A binder for this site on a bacterial GrpB family protein had to meet a mixed chemistry, with aromatic rings interspersed among acidic and basic side chains on helices, strands and loops. The problem was to cover the nonpolar surfaces without leaving the neighbouring polar groups stripped of water and short of partners. All structures and outcomes described here came from computation, and no affinity was measured.

Target sequence: MLTKDELDFLNKIPTDKKVHIYPFDPKVIGVAEDLIQSINDIYPDLEVKHMGASALGISGQNDIDIYAFSAPSDFDKFLPGLIKLFGGPFHRHETFCEWKFEREGFDVEFYLTTKDSETMQRQIKVFEILKDNKHLLGEYEKLKDSMNGESFKKYQEKKYEFYHKILDTK

Starting binder sequence: GESADARELRRYLRENFTDDEVRFLEAFFDEDGDGSLDGVEFNPETIDEIYQAAMDYLLEEKL

In silico complex, binder last:
């Protein structure tokens, strides 16, 4: 059953927004590895992860999601090098910074963020479950493939239902 | 006409966010669902709320 917060979020998604699902392209792995290496060449201590559907090797929205996890009090330490690599962030806030750019035909979304938000913790937990369970990962990929061209609101609702299924059974 | 604060909020959103983000954020501030942002105050606290809502929107649509 969806929570009130999930229902409230869904109600704010424009009804005309669509989702497009593309087959996994293995070229994303090398692109993500190169991006992470560029960051860790400057900041070896910064935890940087490739996440999202492309990191799981499944169908998705043809994007690369890269997360640098840091306490907000340390952002000023990392921002100069990240700005030198990627330019000014598209969004900059005390707990969250975002860059958007293209690499080798893929849309890259790079985040400098805390791990401590409920949303981020849930996303990490779901990612780790799917990474370790090929049956659930296969079910999740089938869900994504079935939603190509459909409403983003419906897609997000199905994702919430799937998250509850995998999180509540453990 | 909307209030001056509501017009300034809409301008700020259009200048700083994508079209999809603007639609979500306008819905976030339109608590009654009537399409009006009258009653919003545009100040530094509002800007913090915008980025918190935008962060939630961006993270919720991932994975």
């Amino acid at each position: 059953m969806l929570t009130k917060d999930e229902l409230d979020f869904l109600n704010k998604i424009p009804t005309d927004k669509k989702v497009h699902i593309y087959p996994f392209d293995p070229k994303v792995i090398g692109v993500a590895e190169d991006l992470i290496q560029s960051i860790n060449d400057i900041y070896p201590d910064l935890e940087v992860k490739h996440m999202g559907a492309s990191a799981l090797g499944i169908s998705g929205q043809n994007d690369i999601d890269i997360y640098a996890f840091s306490a907000p009090s340390d952002f000023d330490k990392f921002l100069p090098g990240l700005i030198k690599l990627f330019g000014g962030p598209f969004h900059r806030h005390e707990t969250f910074c975002e860059w958007k750019f293209e690499r080798e035909g893929f849309d890259v979304e790079f985040y400098l963020t805390t791990k401590d938000s409920e949303t981020m913790q849930r996303q990490i937990k779901v990612f780790e479950i799917l990474k370790d369970n090929k049956h659930l990962l296969g079910e999740y990929e089938k869900l994504k493939d079935s939603m190509n061209g459909e409403s983003f609101k419906k897609y997000q609702e199905k994702k919430y239902e799937f998250y509850h299924k995998i999180l509540d059974t453990k | 006409g909307e209030s001056a604060d509501a017009r300034e909020l809409r301008r700020y959103l259009r200048e700083n966010f994508t079209d999809d983000e603007v639609r979500f954020l306008e819905a976030f501030f339109d608590e009654d669902g009537d399409g009006s942002l009258d009653g919003v105050e545009f100040n530094p606290e509002t800007i913090d709320e915008i980025y918190q809502a935008a962060m939630d929107y961006l993270l919720e649509e991932k994975l």

In the starting model, the binder's second helix lay against target Phe9, Lys12 and Pro14, with salt bridges from binder Asp20 and Arg23 to target Lys17 and Asp16, respectively. Its third helix ran past target His91, His93 and Phe96, and ended in a short tail that reached target Asp65 and Phe127. Each mutant was made from, and compared with, the best design so far. All substitutions were in the binder.

Leu59Phe, in the third helix, was predicted to be roughly neutral. Leucine had touched target Tyr67 and Thr119, whereas the larger ring reached target Tyr67, Tyr111, Thr113 and Met120 and kept the backbone hydrogen bond to target Gln123. Binder Lys62 lost its own backbone bond to that glutamine, which may have offset the wider coverage.

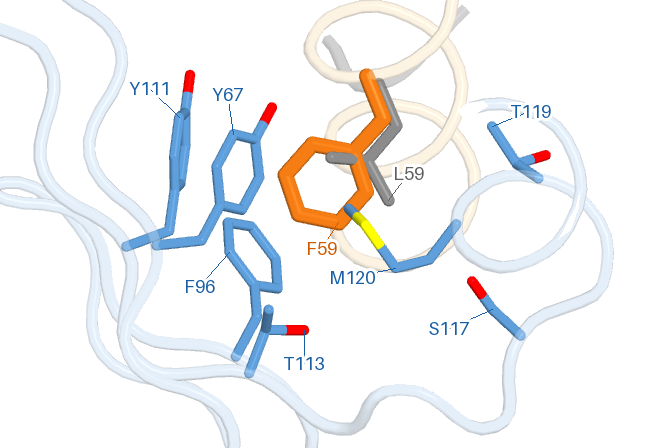
Leu59Phe near target Tyr67, Tyr111, Thr113 and Met120, with the old side chain gray, the new one orange and target residues blue. The close-ups each come from a single predicted structure, whose polar contacts are dashed; only those that persist from model to model count as bonds in the text.

Phe17Tyr + Leu63Phe reduced predicted binding. Binder Phe17, in a loop, had rested on target His91, and the terminal Leu63 had nestled among target Gly52, Gln123, Val126 and Phe127. The mutant could not be placed reliably on the target, so its contacts were unknown, and neither the added hydroxyl nor the bulkier terminus could be singled out.

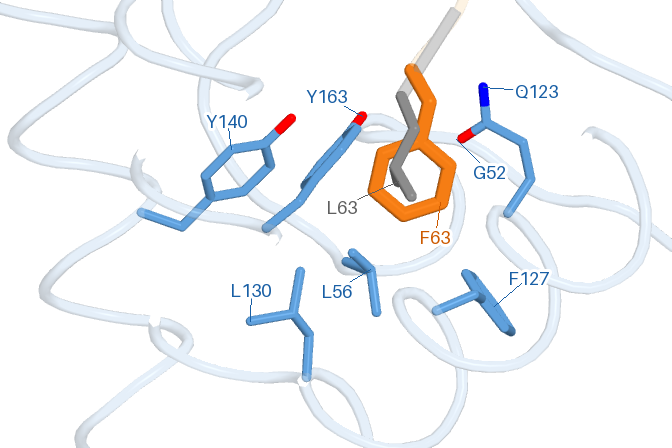
Leu63Phe among target Gly52, Gln123, Phe127 and Tyr140.

Leu59Tyr caused a large predicted loss. No dependable binding arrangement emerged to show what replaced leucine's contacts with target Tyr67 and Thr119. Since phenylalanine had been tolerated here, the hydroxyl was a likelier cause than the ring, perhaps because it would be buried without a suitable hydrogen-bond partner.

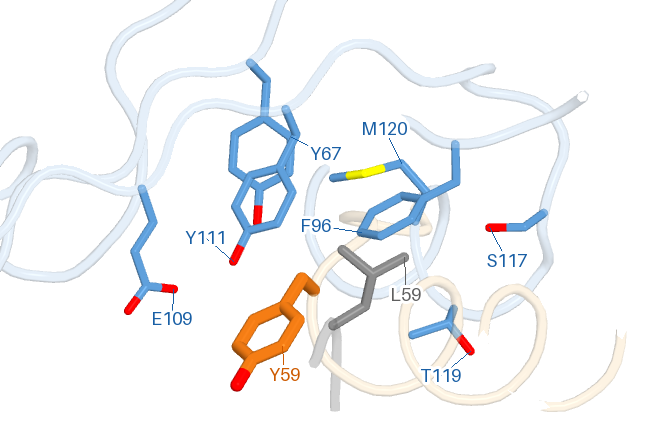
Leu59Tyr superimposed on the earlier design's pose, near target Tyr67, Glu109, Tyr111 and Met120.

With Leu58Ile, in the third helix, predicted affinity rose. Isoleucine retained leucine's contact with target Phe96 and also reached target Tyr111, while binder Tyr57 gained a hydrogen bond to target Lys17. The two side chains are equal in size, which suggested that branching closer to the backbone fitted this aromatic surface better. The substitution was carried forward.

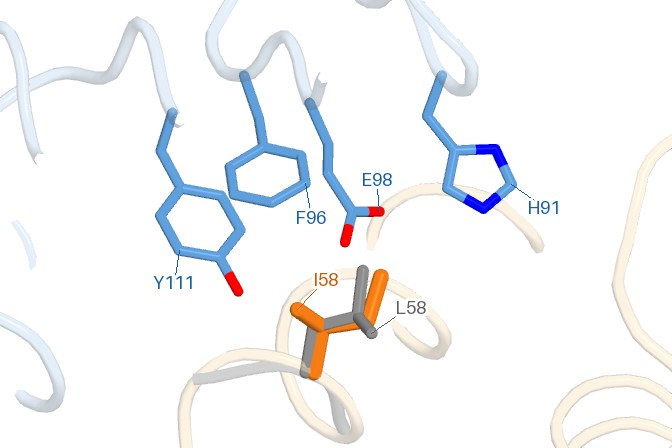
Leu58Ile beside target His91, Phe96, Glu98 and Tyr111.

Asp32Glu left predicted binding essentially unchanged. This loop position made no persistent contact with the target as either acid, so the extra methylene had no evident role, and aspartate stayed.

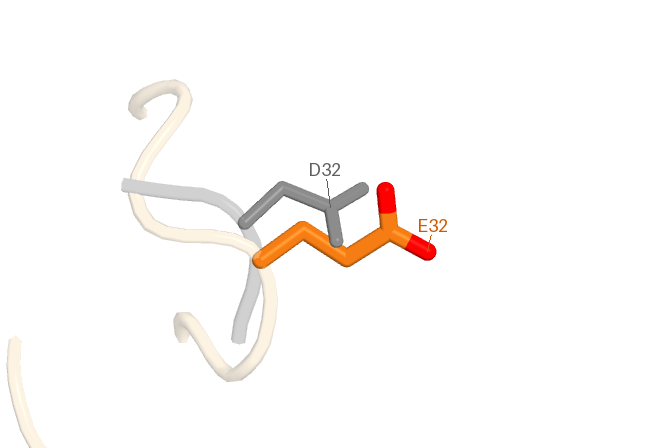
Asp32Glu, with no target residue near enough to be drawn.

Glu61Gln, at the end of the third helix, was predicted to be beneficial and was retained. Both residues lay against target Phe152 and made a backbone hydrogen bond to target Lys159; elsewhere, binder Glu21 settled against target His91. The local contacts did not explain the gain, although removing a negative charge beside an aromatic ring may have lowered the cost of displacing water.

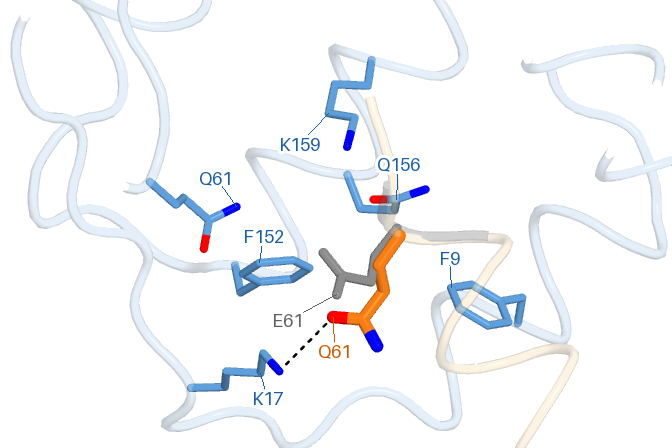
Glu61Gln near target Phe152, Gln156 and Lys159.

Phe28Glu, in the second helix, was predicted to be strongly deleterious. The ring's packing against target Lys12 gave way to a salt bridge with the same lysine. Binder Phe17 and Thr18 lost target His91 and Phe90, which met binder Glu8 and Tyr12 instead, and the bridge from binder Asp20 to target Lys17 disappeared. The ring apparently helped to seat the binder in a way that an ion pair could not.

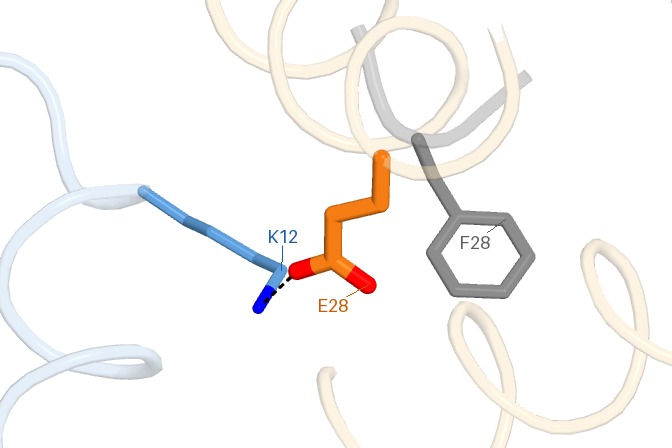
Phe28Glu beside target Lys12, with the old binder superimposed on the new pose.

Gln61Arg made little difference to predicted affinity, and glutamine stayed. Arginine preserved the contacts with target Phe152 and Lys159 and extended to target Phe9, but brought its positive charge close to target Lys17. Binder Glu21 also ceased to pack against target His91. These effects plausibly cancelled.

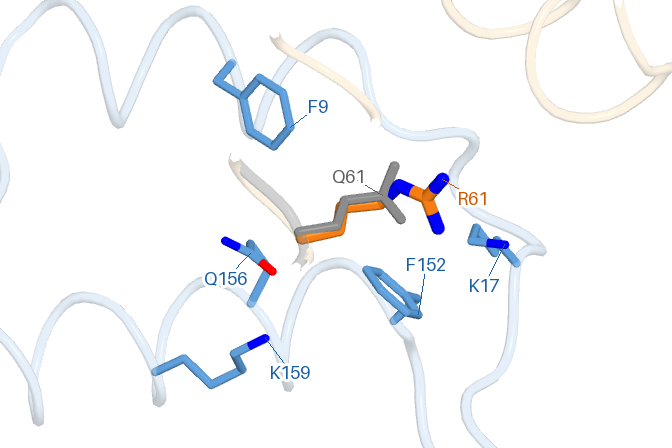
Gln61Arg near target Phe9, Lys17, Phe152 and Lys159.

With Ala27Pro + Ile58Met, predicted affinity fell sharply. Proline only grazed target Lys12, against which alanine had sat, while methionine kept target Phe96 and Tyr111 and added target Glu98. Among other shifts, binder Leu59 moved from target Phe96 to Thr119, and binder Leu63 lost target Gln123. Proline lacks the backbone NH needed within a helix and may have distorted the second helix, but neither substitution was tested alone.

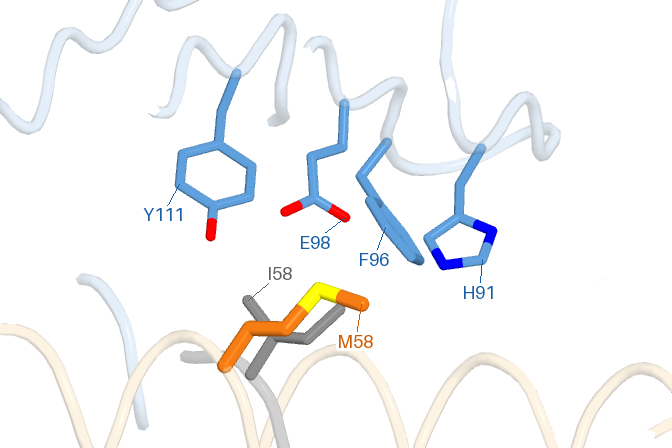
Ile58Met beside target Phe96, Glu98 and Tyr111.

Lys62Leu, in the tail, was predicted to be about neutral and was not kept. Lysine had formed salt bridges with target Asp65 and Glu109 and a hydrogen bond to target Tyr111. Leucine instead lay against target Met51, Gly52, Asp65 and Tyr67, and binder Ile58 and Leu59 left target Phe96. New packing seemed to compensate for the lost charge pairing.

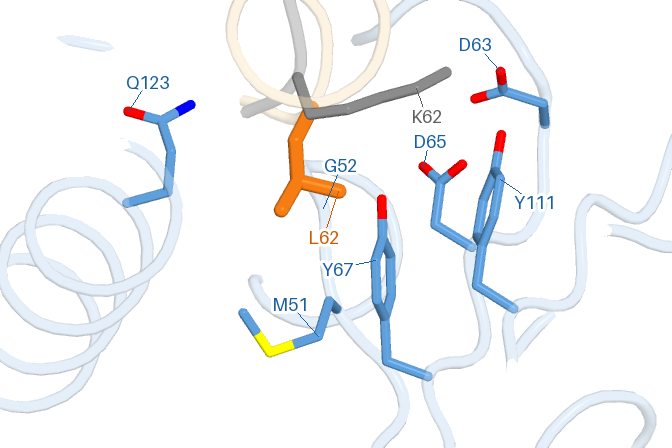
Lys62Leu among target Met51, Gly52, Asp65, Tyr67 and Tyr111.

Val22Ala + Asp56Leu gave a predicted gain, and both substitutions entered the best design so far. Binder position 22, in the second helix, had no lasting target contact before or after. In the third helix, aspartate had only brushed target Phe9, whereas leucine packed against it; binder Asp48 also gained a hydrogen bond to target His93. Covering an aromatic ring with hydrocarbon was a plausible explanation, although the two contributions were not separated.

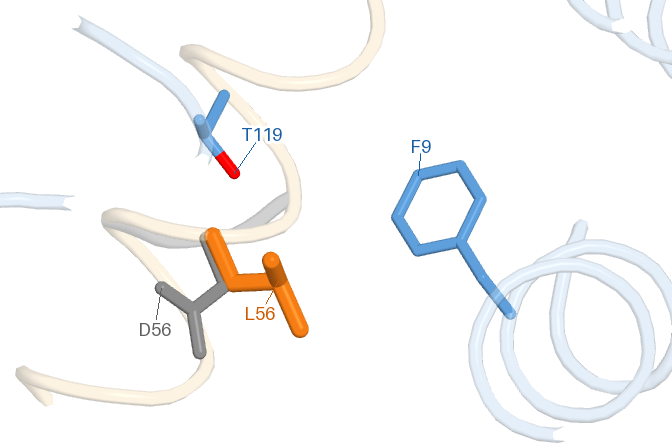
Asp56Leu beside target Phe9 and Thr119.

Leu59Phe, tested on this updated design, again left predicted binding about the same. Leucine by now rested on target Phe96, and the ring exchanged that contact for target Tyr67, Tyr111, Thr113 and Met120. Binder Tyr51 picked up target Phe96, and binder Gln52 and Met55 reached target Thr95, yet the broader interface brought no clear advantage.

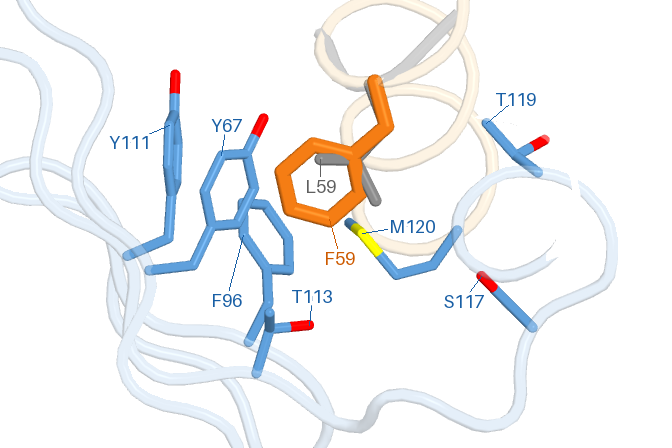
Leu59Phe among target Tyr67, Phe96, Tyr111, Thr113 and Met120.

Met55Gln, in the third helix, was expected neither to help nor to hurt appreciably. Glutamine maintained methionine's contact with target Phe96 and added a hydrogen bond to target Thr95. That bond may only have repaid the cost of taking the amide out of water, and methionine stayed.

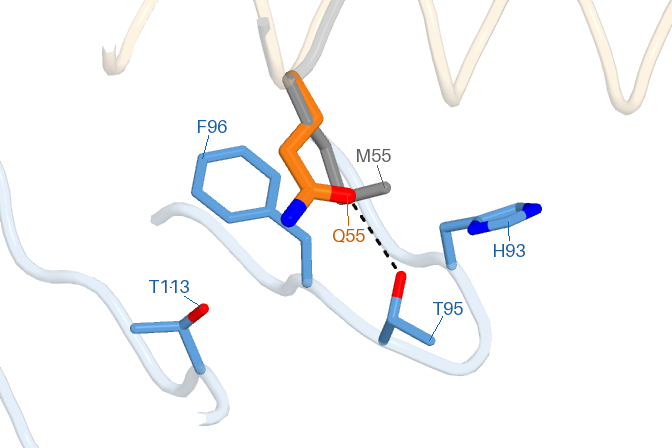
Met55Gln near target His93, Thr95 and Phe96.

Glu60Phe, also in the third helix, greatly reduced predicted binding. Glutamate had made a salt bridge with target Arg122, hydrogen bonds to target Thr119 and Tyr160, and a backbone bond to target Gln156. Phenylalanine lay against target Asp5, Glu6, Phe9 and Thr119, with a backbone bond to target Tyr160. The ring could not replace the carboxylate's polar network, whose loss was the probable cause.

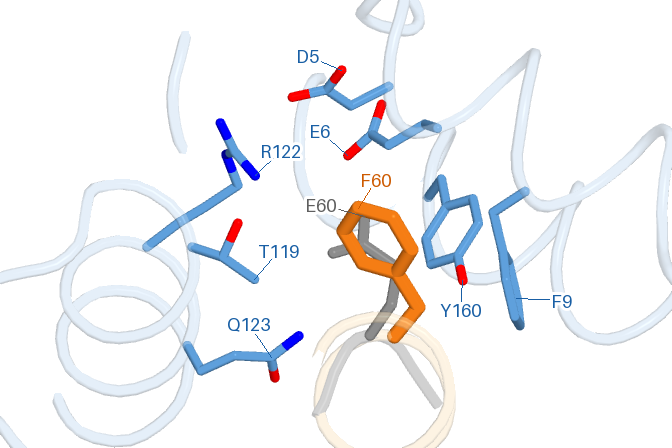
Glu60Phe near target Asp5, Glu6, Phe9, Thr119, Arg122 and Tyr160.

Met55Gln + Leu59Phe was predicted to be nearly neutral, as each had been alone. Glutamine again bonded to target Thr95, and both positions held on to target Phe96 while the ring added target Tyr67, Tyr111, Thr113 and Met120. The substitutions, about one helical turn apart, showed no sign of cooperating and were not adopted.

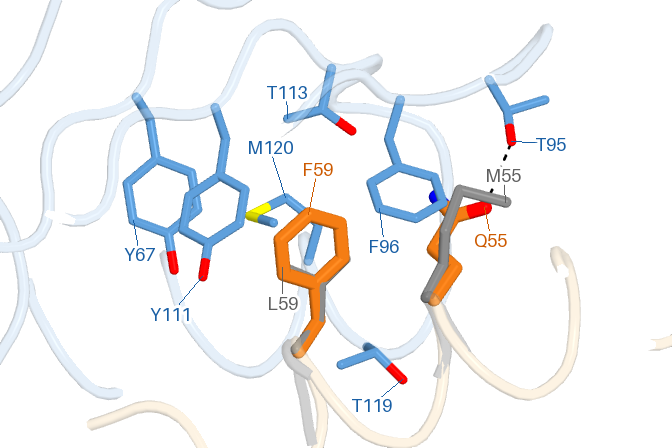
Met55Gln + Leu59Phe near target Tyr67, Thr95, Phe96 and Tyr111.

For Gln52Leu, predicted affinity stayed about level. Glutamine, in the third helix, had only skimmed target His93 and Thr95, and leucine made firmer contact with the histidine. This fairly polar patch perhaps offered little reward for a hydrophobic side chain, and the substitution was not kept.

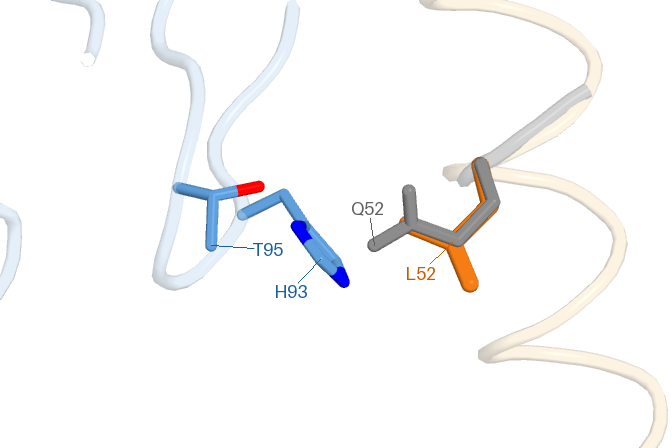
Gln52Leu beside target His93 and Thr95.

Asp19Glu + Leu59Phe produced no clear predicted gain or loss and was set aside. Neither acid at binder position 19, in the second helix, engaged the target steadily. Phenylalanine once more traded target Phe96 for target Tyr67, Tyr111, Thr113 and Met120, in keeping with its neutral behaviour alone.

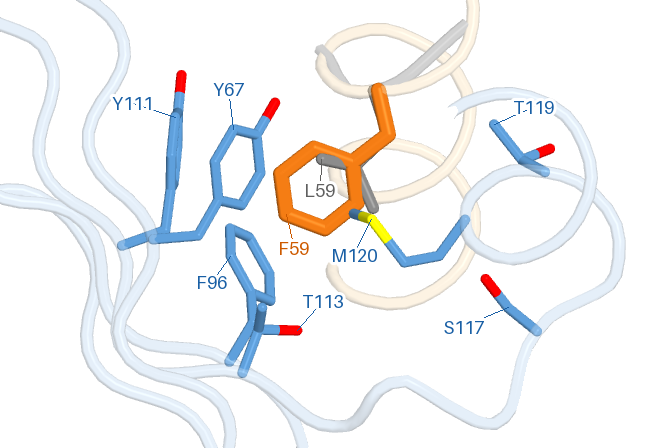
Leu59Phe near target Tyr67, Tyr111, Thr113 and Met120.

Predicted binding was practically unchanged by Phe24Tyr, in the second helix. Either ring lay against target Phe9 and Lys12, and binder Ile58 gained a contact with target Glu98. The hydroxyl found no hydrogen-bond partner on the target and may have remained in water. Phenylalanine stayed.

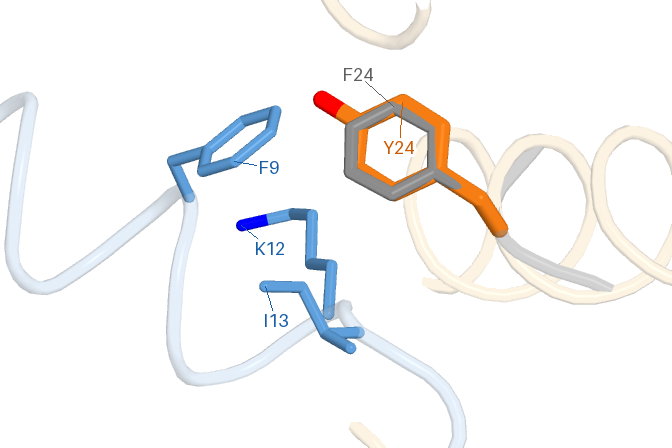
Phe24Tyr beside target Phe9, Lys12 and Ile13.

Ser3Thr + Asp32Glu was predicted to be effectively neutral and was not retained. Both were conservative loop substitutions, and neither position held a stable target contact before or after.

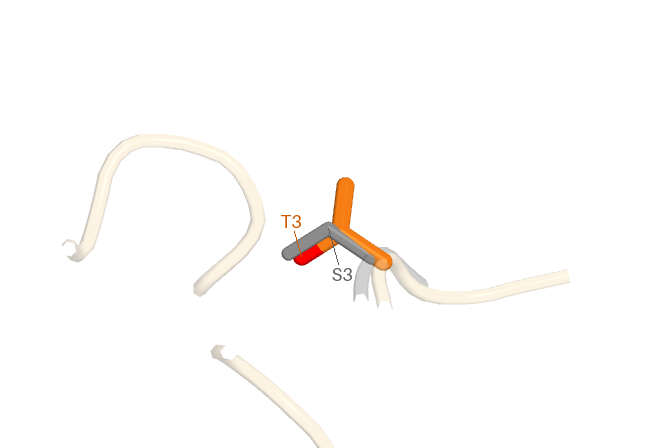
Ser3Thr, with no target residue near enough to be drawn.

The best design overall carried Val22Ala + Asp56Leu + Leu58Ile + Glu61Gln. Its predicted binding was greatly improved over the start, and its interface was modelled with confidence.

Final binder sequence: GESADARELRRYLRENFTDDEARFLEAFFDEDGDGSLDGVEFNPETIDEIYQAAMLYILEQKL

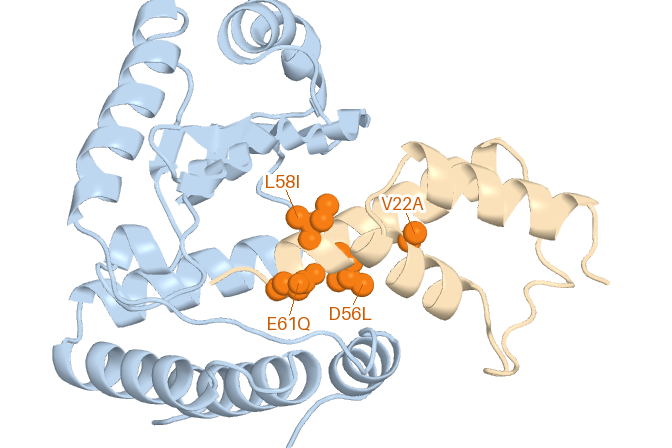
The final complex, with the target pale blue, the binder pale orange and the side chains that differ from the start as orange spheres.

Taken together, the predictions favored a binder whose third helix presented aliphatic side chains to the target's aromatic rings: Ile58 against target Phe96 and Tyr111, and Leu56, tested only together with Ala22, against target Phe9. They favored a carboxylate at binder position 60, paired with target Arg122, Thr119 and Tyr160, but glutamine over glutamate at binder position 61, where arginine did about as well as glutamine. On the second helix, binder Phe28 was preferred to an acid against target Lys12, and either phenylalanine or tyrosine served at binder position 24. In the tail, binder position 62 accepted lysine or leucine, while Leu63, never varied alone, covered target Val126 and Phe127.

The predictions argued against tyrosine at binder position 59, where leucine or phenylalanine sufficed, and against Phe28Glu and Glu60Phe. Ala27Pro + Ile58Met and Phe17Tyr + Leu63Phe were disfavored as pairs. Extra contacts at binder positions 52, 55 and 59, like conservative substitutions away from the interface, offered no clear predicted gain.